# A nanobody against a Rhodospirillales transcriptional regulator

Target, possibly a single domain of the regulator: MTSFHLITDDELARFSAVLRENGWGEEAFELQDEELDQAQAEVENCTGQVGIRNLVTQAVEVYRLGPGWEWVADFSRDLSNGKFGQPPGTTPRI

Starting nanobody: QVQLVESGGGLVQAGGSLRLSCAASGFVEGIVLMWWYRQAPGKEREWVAAIAVDSGDYWYADSVKGRFTISRDNAKNTVYLQMNSLKPEDTAVYYCNVALKTGPFQYENYWGQGTQVTVSA

This is the structural model for those sequences.
């Protein structure tokens, strides 16, 4: 949690697992969280948001954080639906 | 804190080939991804190819698949772009870009100055 205000280490671990399950390396994704101001938090019924960018394709999605929101699950659905592009090609290892 | 120098651009006829190089210096230990981008006059800069430093995972834009090959020399911190079957629409300034890891899922990008590629009909 040293680099994030709202996202926990457990959430980051689950995010990493989603990437691995879908054939992505961690280096391909950038995360930034942000607290919403009090007025917006009350209207949106969330405490903040996380922006997720694929560094390769530059695809970006924003997910809500807080009670009632499951951003890792929301990301997992978008990733598997191709919203962030295709996983990489690799050279087979011997 | 990372410096990038591109080379290998020039003028070539359609159907020809060029090989671009990008040499990284400075704090290169933190580099995790390296790209080639290009920008044609009056157009937005677009990614062309990328390679992951540790895994060798690679990506190509659809417009260059089968014609361009990205590769890397770890010992020299250098990335290459082999461009074959060049077309006039490949004419652009080509930029090297790298991502330096600064934390968990956090990066800082560094850009080269660019090298001109011109493909004549």
């Amino acid at each position: 949690m040293t680099s994030f205000h709202l996202i926990t280490d457990d959430e980051l671990a689950r995010f990493s697992a989603v990437l691995r399950e879908n054939g992505w390396g961690e280096e391909a994704f950038e995360l930034q969280d942000e607290e919403l101001d009090q007025a917006q938090a009350e209207v949106e019924n969330c405490t903040g948001q996380v922006g997720i960018r694929n560094l390769v394709t530059q695809a970006v999605e924003v997910y809500r954080l807080g009670p009632g929101w499951e951003w890792v699950a929301d990301f997992s659905r978008d990733l598997s639906n191709g919203k962030f592009g295709q996983p990489p090609g690799t050279t087979p290892r011997i | 804190q990372v410096q990038l120098v591109e080379s290998g651009g020039g003028l070539v006829q359609a159907g020809g080939s060029l090989r671009l190089s990008c040499a990284a210096s400075g704090f290169v230990e933190g580099i995790v991804l390296m790209w080639w981008y290009r920008q044609a006059p009056g157009k937005e800069r677009e990614w062309v190819a990328a390679i992951a430093v540790d895994s060798g995972d690679y990506w190509y834009a659809d417009s260059v698949k089968g014609r361009f090959t990205i590769s890397r020399d770890n010992a020299k911190n250098t990335v290459y772009l082999q461009m074959n079957s060049l077309k006039p629409e490949d004419t652009a300034v080509y930029y090297c870009n790298v991502a330096l890891k600064t934390g968990p899922f956090q990066y800082e990008n560094y850009w080269g100055q660019g090298t001109q590629v011109t493909v004549s009909a």

Residues are numbered sequentially along each chain, not by an antibody scheme. All structures and outcomes here are unverified predictions, computed rather than measured.

The site had three parts. Target L12, F15, L19, E26 and L31 surrounded F105 of the nanobody's CDR3, with Y107 alongside. Target L55 to Q58 faced CDR1 and the framework residues Y37 and W47. The target's C-terminal loop, around P88 and G89, lay against CDR2.

Each variant was built on the best design so far and compared with it. Substitutions are always in the nanobody, and target residues are marked as such.

## CDR3 and the target's helices

Variant 1 combined A52L, in CDR2, with F105N. A52 had rested on target E27, while F105 had packed against target L12, F15, L19, E26 and L31 and shared a backbone hydrogen bond with L31. Predicted binding was much weaker. L52 only grazed E27. N105 hydrogen-bonded to the backbone of target E26 and F29 but lost L12, F15 and L19. A small amide probably suited this hydrophobic patch poorly, though A52L may share the blame.

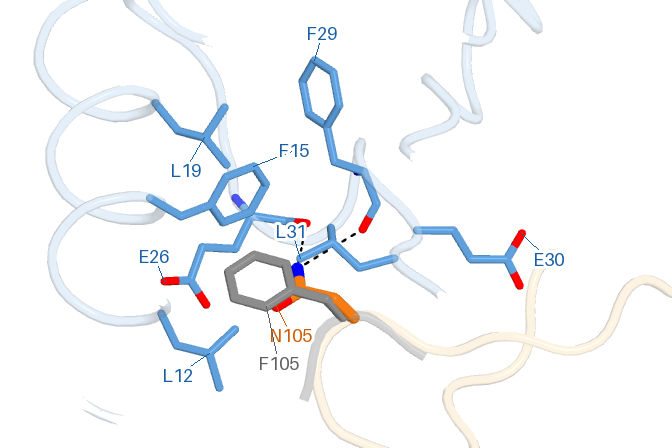
F105N near target L12, F15, L19, E26 and L31, with the old side chain gray, the new one orange and target residues blue. Each close-up shows one of several predicted models, with close polar atoms joined by dashes; the text follows the consensus of the predictions, so the two can differ.

Variant 2 made two CDR2 substitutions, A50F and Y58N. A50 had packed on target V56, and Y58 had lain against target G89, joined by a backbone hydrogen bond. The predicted effect was strongly negative. No reliable binding pose emerged, so any explanation is tentative: phenylalanine may have crowded V56, or asparagine may have offered the loop too little surface.

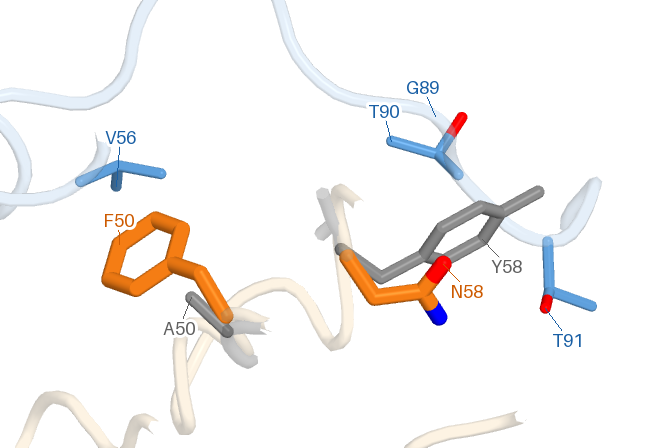
Y58N and A50F laid onto the earlier design's pose, with target V56, G89, T90 and T91.

Variant 3 carried F105V alone, replacing the ring that spanned the patch from target L12 to L31. This was predicted to impair binding severely. Valine kept the backbone bond and packed on target F15, E26 and L31, but no longer reached L12 or L19. Hydrophobic character alone was evidently insufficient, and size seemed to matter too.

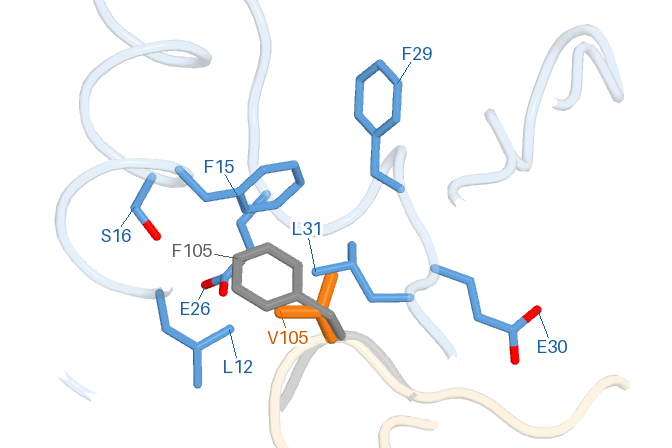
F105V with target L12, F15, E26 and L31.

Variant 4 changed CDR3 with T102I, Q106R and E108K. T102 and E108 had no stable contact, and Q106 only brushed target S3, F4 and L31. Predicted binding was essentially unchanged, and the starting design stayed. R106 formed a hydrogen bond to the backbone of target L31, while I102 and K108 remained clear of the target. An added hydrogen bond need not bring a gain, perhaps because it merely replaces one to water.

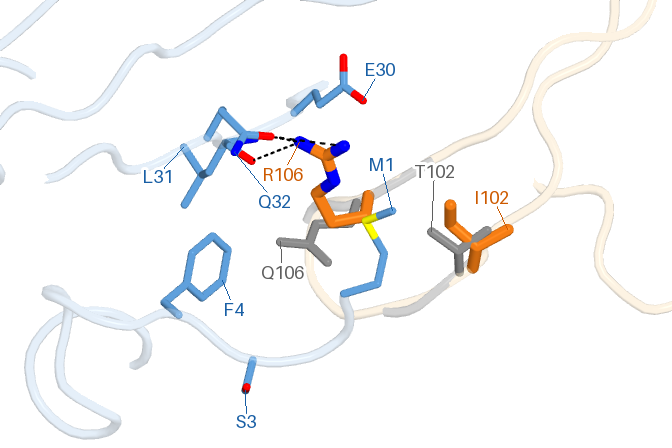
Q106R and T102I, with target S3, F4, E30, L31 and Q32.

## The surface around target L55 and its flanks

Variant 5 brought together W35M, A50M and P104K. W35, in CDR1, had packed on target L55 and V56 and hydrogen-bonded to the L55 backbone. A50 had touched V56, and P104 had skimmed target S3 and F4. Predicted binding became far weaker. The pose shifted: M35 scarcely reached L55, K104 grazed target F4 and L12, and CDR2 lost packing on target E27 and P88. M50 still touched V56, and its bulk may have displaced the nanobody, but no substitution was isolated.

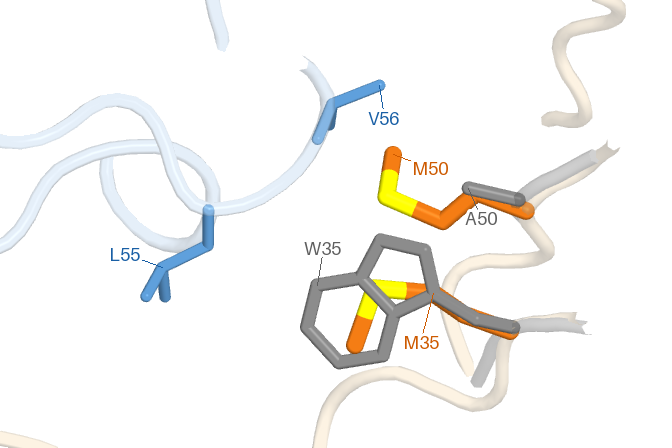
W35M and A50M beside target L55 and V56.

Variant 6 introduced D54E, L100R and Q106R. Neither D54 in CDR2 nor L100 in CDR3 had a lasting contact, and Q106 sat loosely by target S3, F4 and L31. The predicted effect was neutral, and nothing was carried forward. E54 and R100 stayed off the target, and R106 made only glancing contacts, including target E30 and Q32. These positions probably lay too far out for their charges to matter much.

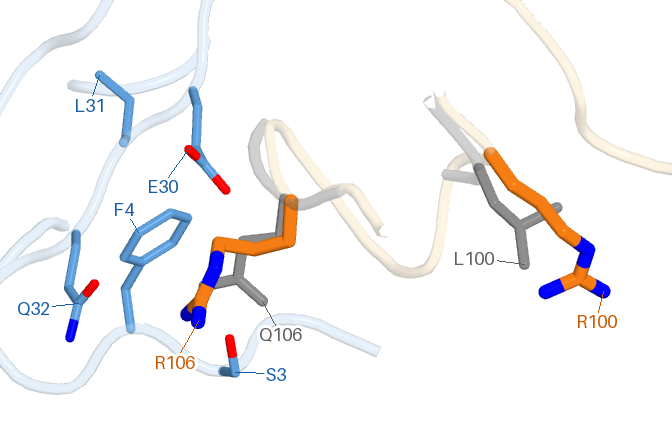
Q106R and L100R, with target S3, F4, E30, L31 and Q32.

Variant 7 paired Y58M with F105A, replacing the rings that lay on target G89 and on the hydrophobic patch. The pair was predicted to impair binding greatly. M58 had no persistent contact, not even the backbone bond to G89, and A105 held only target L31. Two separate parts of the interface were thinned at once, and either loss could have been costly.

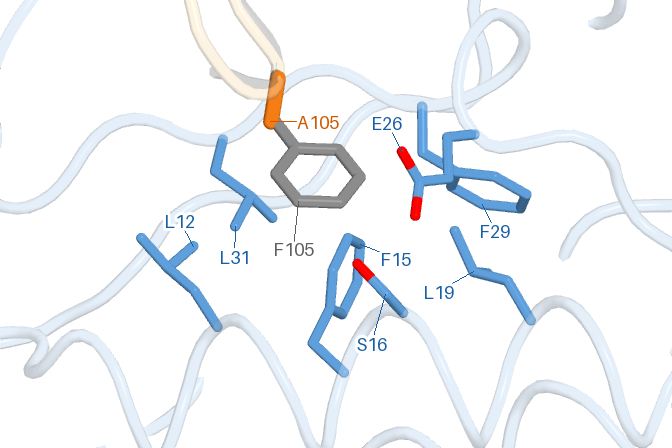
F105A with target L12, F15, L19, E26 and L31.

Variant 8 was D57T, in CDR2. The aspartate had packed on target P88 and sat close to the like charge of target E27. Predicted binding was weaker. Threonine kept the P88 contact and removed the apparent repulsion, so the contacts do not explain the loss. Its branched side chain may have suited the local backbone less well.

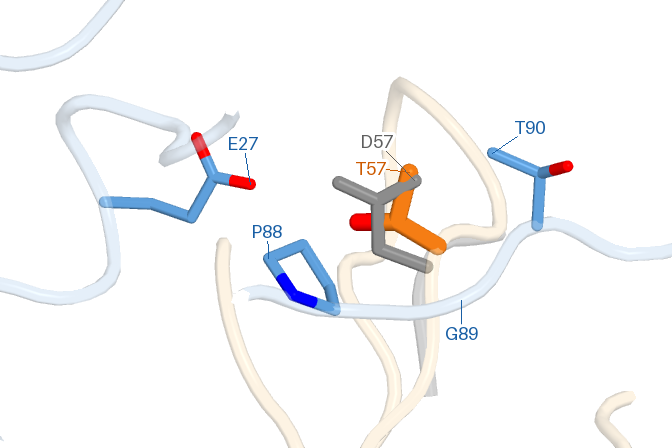
D57T near target E27, P88, G89 and T90.

Variant 9 was N109Q, lengthening a CDR3 amide that had just reached target R53. It was predicted to improve binding and became the best design so far. Q109 lightly touched target L55, and packing on target V56 passed from the nanobody's W35 to its L33. The extra methylene may have let the amide settle nearer L55, although such faint contacts explain little.

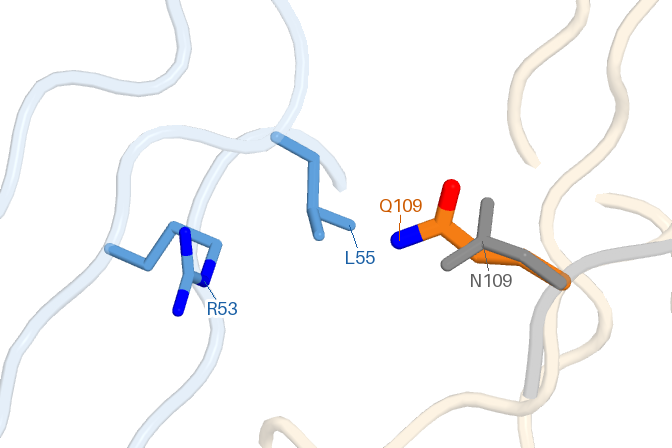
N109Q with target R53 and L55.

Variant 10 combined W35G, Y107F and E108K. W35 had packed on target L55. Y107 had packed on target E27, E30 and L55, with a hydrogen bond to the target E26 backbone, and E108 had no stable contact. Predicted binding was stronger, and all three substitutions were kept. F107 preserved the packing without the hydrogen bond, while G35 and K108 made no lasting contact. Framework Y37 now hydrogen-bonded to the backbone of target L55 and V56. Removing the tryptophan plausibly made room for this, though the gain belongs to the group.

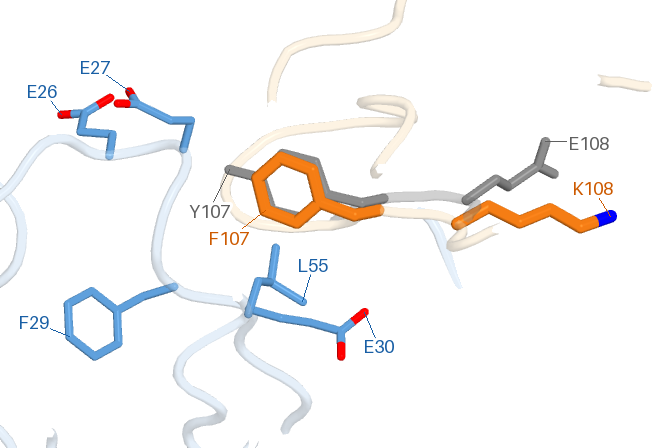
Y107F and E108K, with target E26, E27, E30 and L55.

## CDR3 along target E26 to L31

Variant 11 contained Y58V and F105G. Y58 had held target G89 and hydrogen-bonded to target T91, and F105 had covered the hydrophobic patch. The predicted effect was strongly negative. V58 barely met target P88, and G105 retained only the backbone bond to target L31. A new salt bridge from the nanobody's K101 to target E26 apparently could not make up for the lost packing.

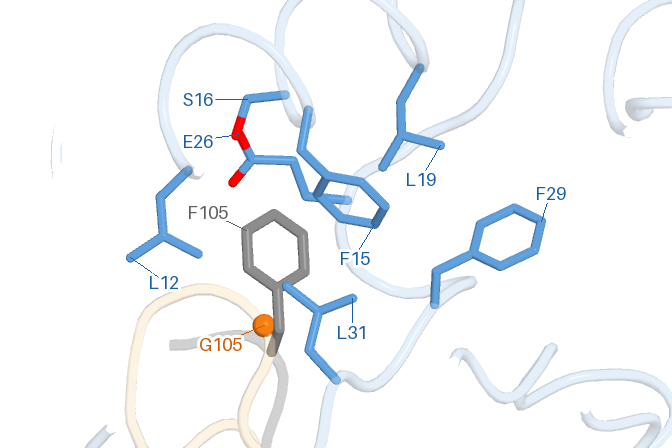
F105G with target L12, F15, L19, E26 and L31.

Variant 12 made the substitutions S55A, D57W and F107K. S55, in CDR2, had grazed target E27, D57 had lain between target E27 and P88, and F107 had packed on target E27, E30 and L55. Together they were predicted to impair binding. A55 changed little, and W57 spread over target W24, G25, E27 and P88. K107 bonded to the backbone of target E26 and F29 but lost E30, forming no salt bridge with these glutamates. Burying a charge in place of a ring may have been costly, or the tryptophan may have strained CDR2.

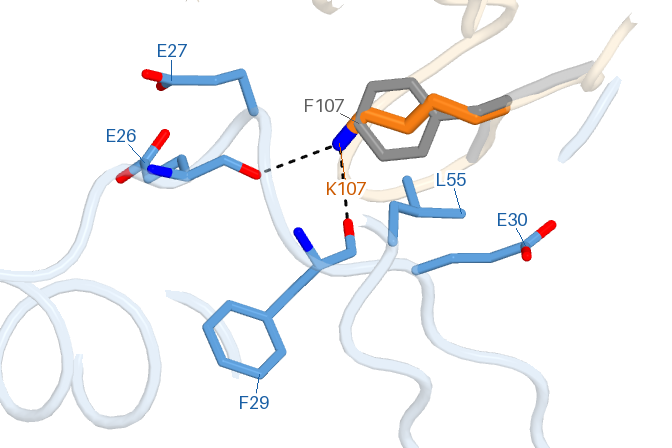
F107K with target E26, E27, F29, E30 and L55.

Variant 13 tested F105M by itself, again at the ring that contacted target L12, F15, L19, E26 and L31. Predicted binding was weaker, though the drop was smaller than with valine in the earlier background. Methionine packed on target F15, E26, F29 and L31 but missed L12 and L19. A long, flexible chain probably replaced only part of the broad ring.

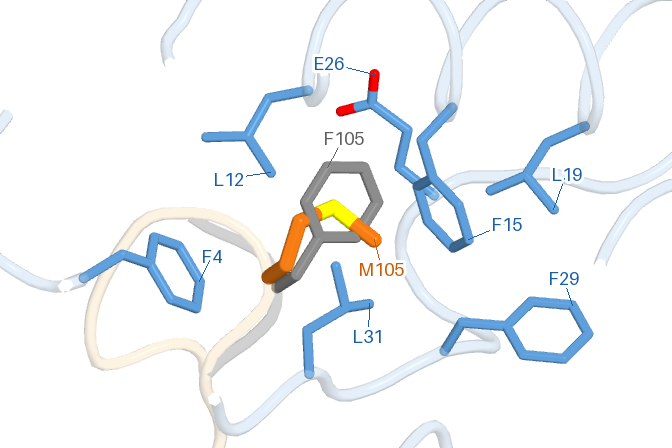
F105M among target L12, F15, L19, E26, F29 and L31.

Variant 14 was Q106L, at a residue that by now packed on target T2. Predicted binding stayed about the same, and the glutamine was retained. Leucine packed on target F4 instead. This position by the target's N-terminus seemed simply to trade one peripheral contact for another.

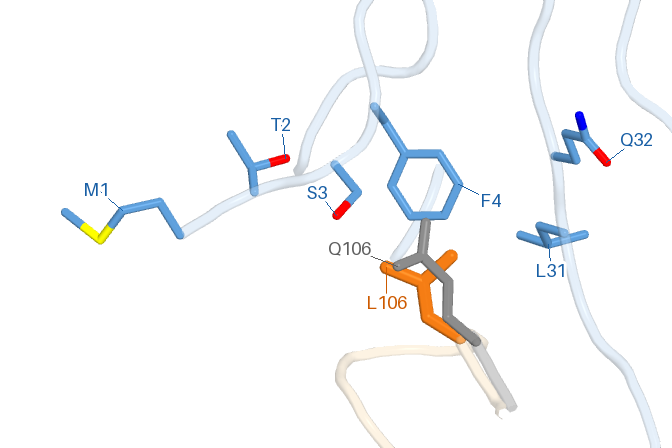
Q106L near target T2, S3, F4 and L31.

## CDR2, the target's C-terminal loop and neighboring contacts

Variant 15 joined V32T, in CDR1, with D57G. V32 had packed on target E27, and D57 had touched target P88 while placing its charge near E27. The predicted effect was positive, making this the best design so far. T32 only brushed E27, and G57 only brushed target P88 and G89. However, the nanobody's W59 gained a hydrogen bond to the target Q86 backbone, and its Y37 packed on target V56. Since D57T had also removed the charge, charge relief alone is an unlikely explanation. Glycine may have let CDR2 settle better, or V32T may have contributed.

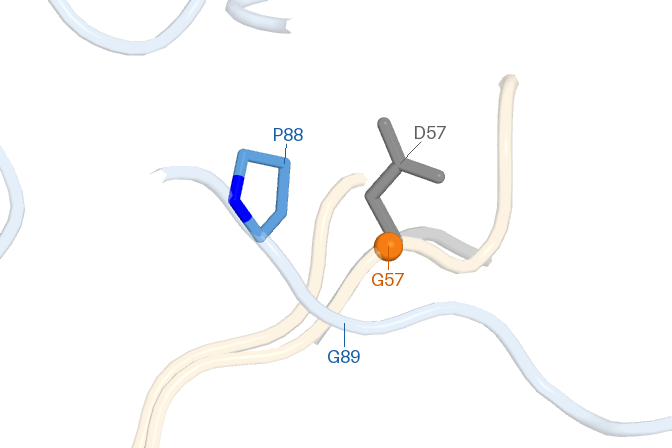
D57G beside target P88 and G89.

Variant 16 combined W59F and F105L. W59 had packed on target W24, A28, V56 and P88 and bonded to the target Q86 backbone. F105 had covered its usual patch plus target S16. Predicted binding weakened. F59 gained target P87 but lost A28 and the hydrogen bond, having no indole NH to donate. L105 lost target L12, S16 and L19. Both smaller side chains may have contributed.

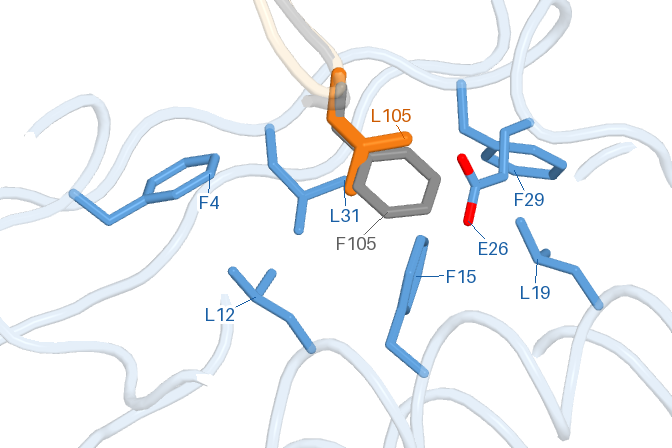
F105L with target L12, F15, L19, E26 and L31.

Variant 17 carried Y58F and P104S. Y58 had packed on target G89 and T90 and hydrogen-bonded to the backbone of both, while P104 had grazed target F4. The predicted effect was negligible, and neither substitution was adopted. F58 kept the packing and the G89 bond but lost the bond to T90, and S104 still grazed F4. This suggests that the ring at 58 mattered more than its hydroxyl.

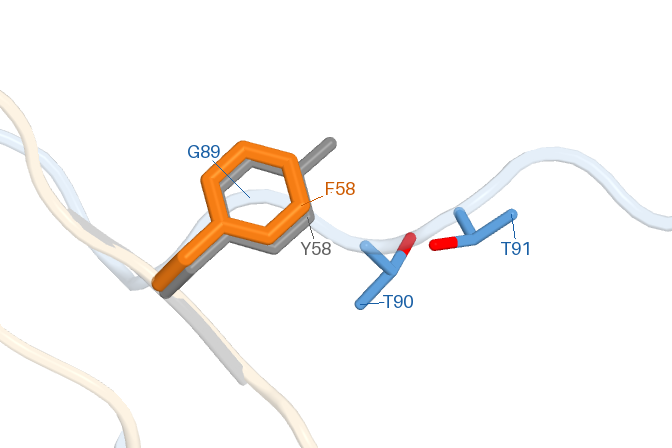
Y58F against target G89, T90 and T91.

Variant 18 introduced G56L and Y58R. G56, in CDR2, had just touched target G89, and Y58 had lain along target G89 and T90. Predicted binding was much weaker. L56 found no stable partner, and R58 only skimmed target P88 and G89, without the backbone bond. Arginine probably could not replace a ring on this loop, although losing the flexible glycine may also have distorted CDR2.

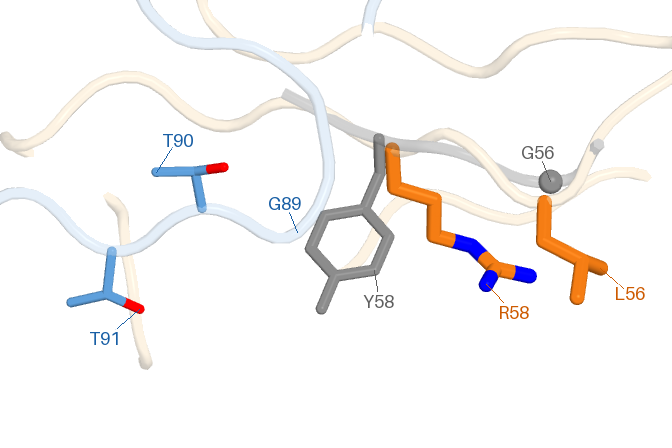
Y58R and G56L near target G89, T90 and T91.

Variant 19 restored two starting residues through G35W and F107Y. G35 had no lasting contact, and F107 had packed on target E27, E30 and L55. The pair was predicted to impair binding. Y107 regained its bond to the target E26 backbone, but W35 barely reached target L55 and V56, and the nanobody's Y37 lost its backbone bonds to both. This mirrored variant 10 and supports the idea that tryptophan obstructed Y37, though positions 35 and 107 were not separated.

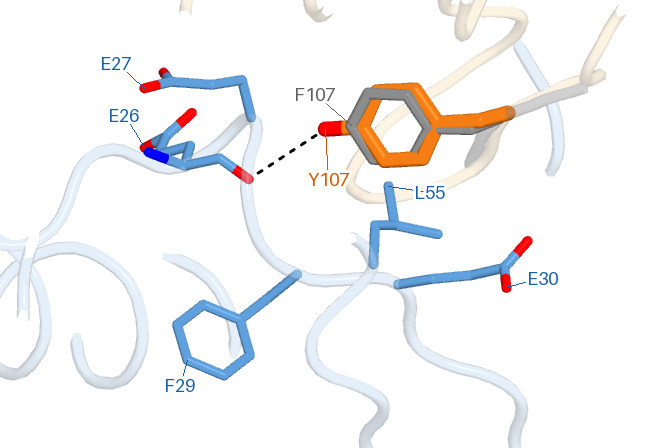
F107Y with target E26, E27, E30 and L55.

## The whole interface

The best design overall was variant 15, carrying V32T, W35G, D57G, Y107F, E108K and N109Q. Its predicted binding was far stronger than that of the starting nanobody, and its interface was modelled with confidence. Here Q109 packed on target L55 and hydrogen-bonded to target Q58.

Final nanobody: QVQLVESGGGLVQAGGSLRLSCAASGFVEGITLMGWYRQAPGKEREWVAAIAVDSGGYWYADSVKGRFTISRDNAKNTVYLQMNSLKPEDTAVYYCNVALKTGPFQFKQYWGQGTQVTVSA

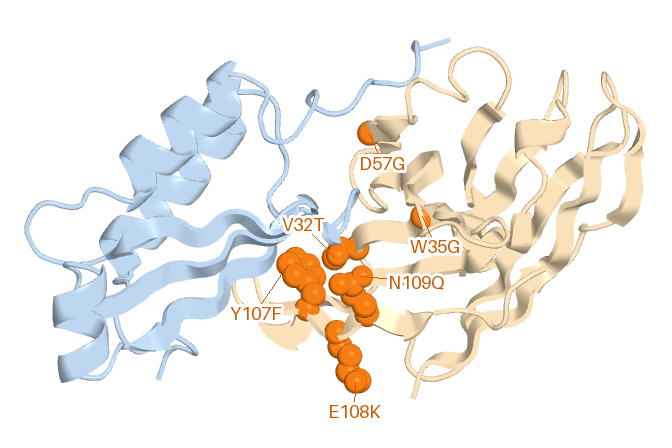
The final complex, with the target pale blue, the nanobody pale orange and side chains that differ from the start shown as orange spheres.

The predictions favor aromatic side chains across this site. Nanobody position 105 was best served by phenylalanine, reaching target L12, F15 and L19 while its backbone paired with target L31. Every replacement tried lost L12 and L19. At nanobody position 58, tyrosine or phenylalanine lay along target G89 and T90, whereas every non-aromatic residue belonged to a variant with much weaker predicted binding. The favored design also had W59 between target W24, V56 and P88, and F107 over target E27, E30 and L55.

Around target L55 to Q58, the predictions favor W47 packing on target V56 and T57, glutamine at 109, and room for Y37 to reach the target backbone. Glycines at nanobody positions 35 and 57 came with predicted gains, though only alongside other substitutions. Positions 102, 106 and 108 appeared tolerant. The predictions argue against threonine at 57 and, less directly, against bulk at 50 or trading an interface ring for a small or charged side chain, even one that adds hydrogen bonds.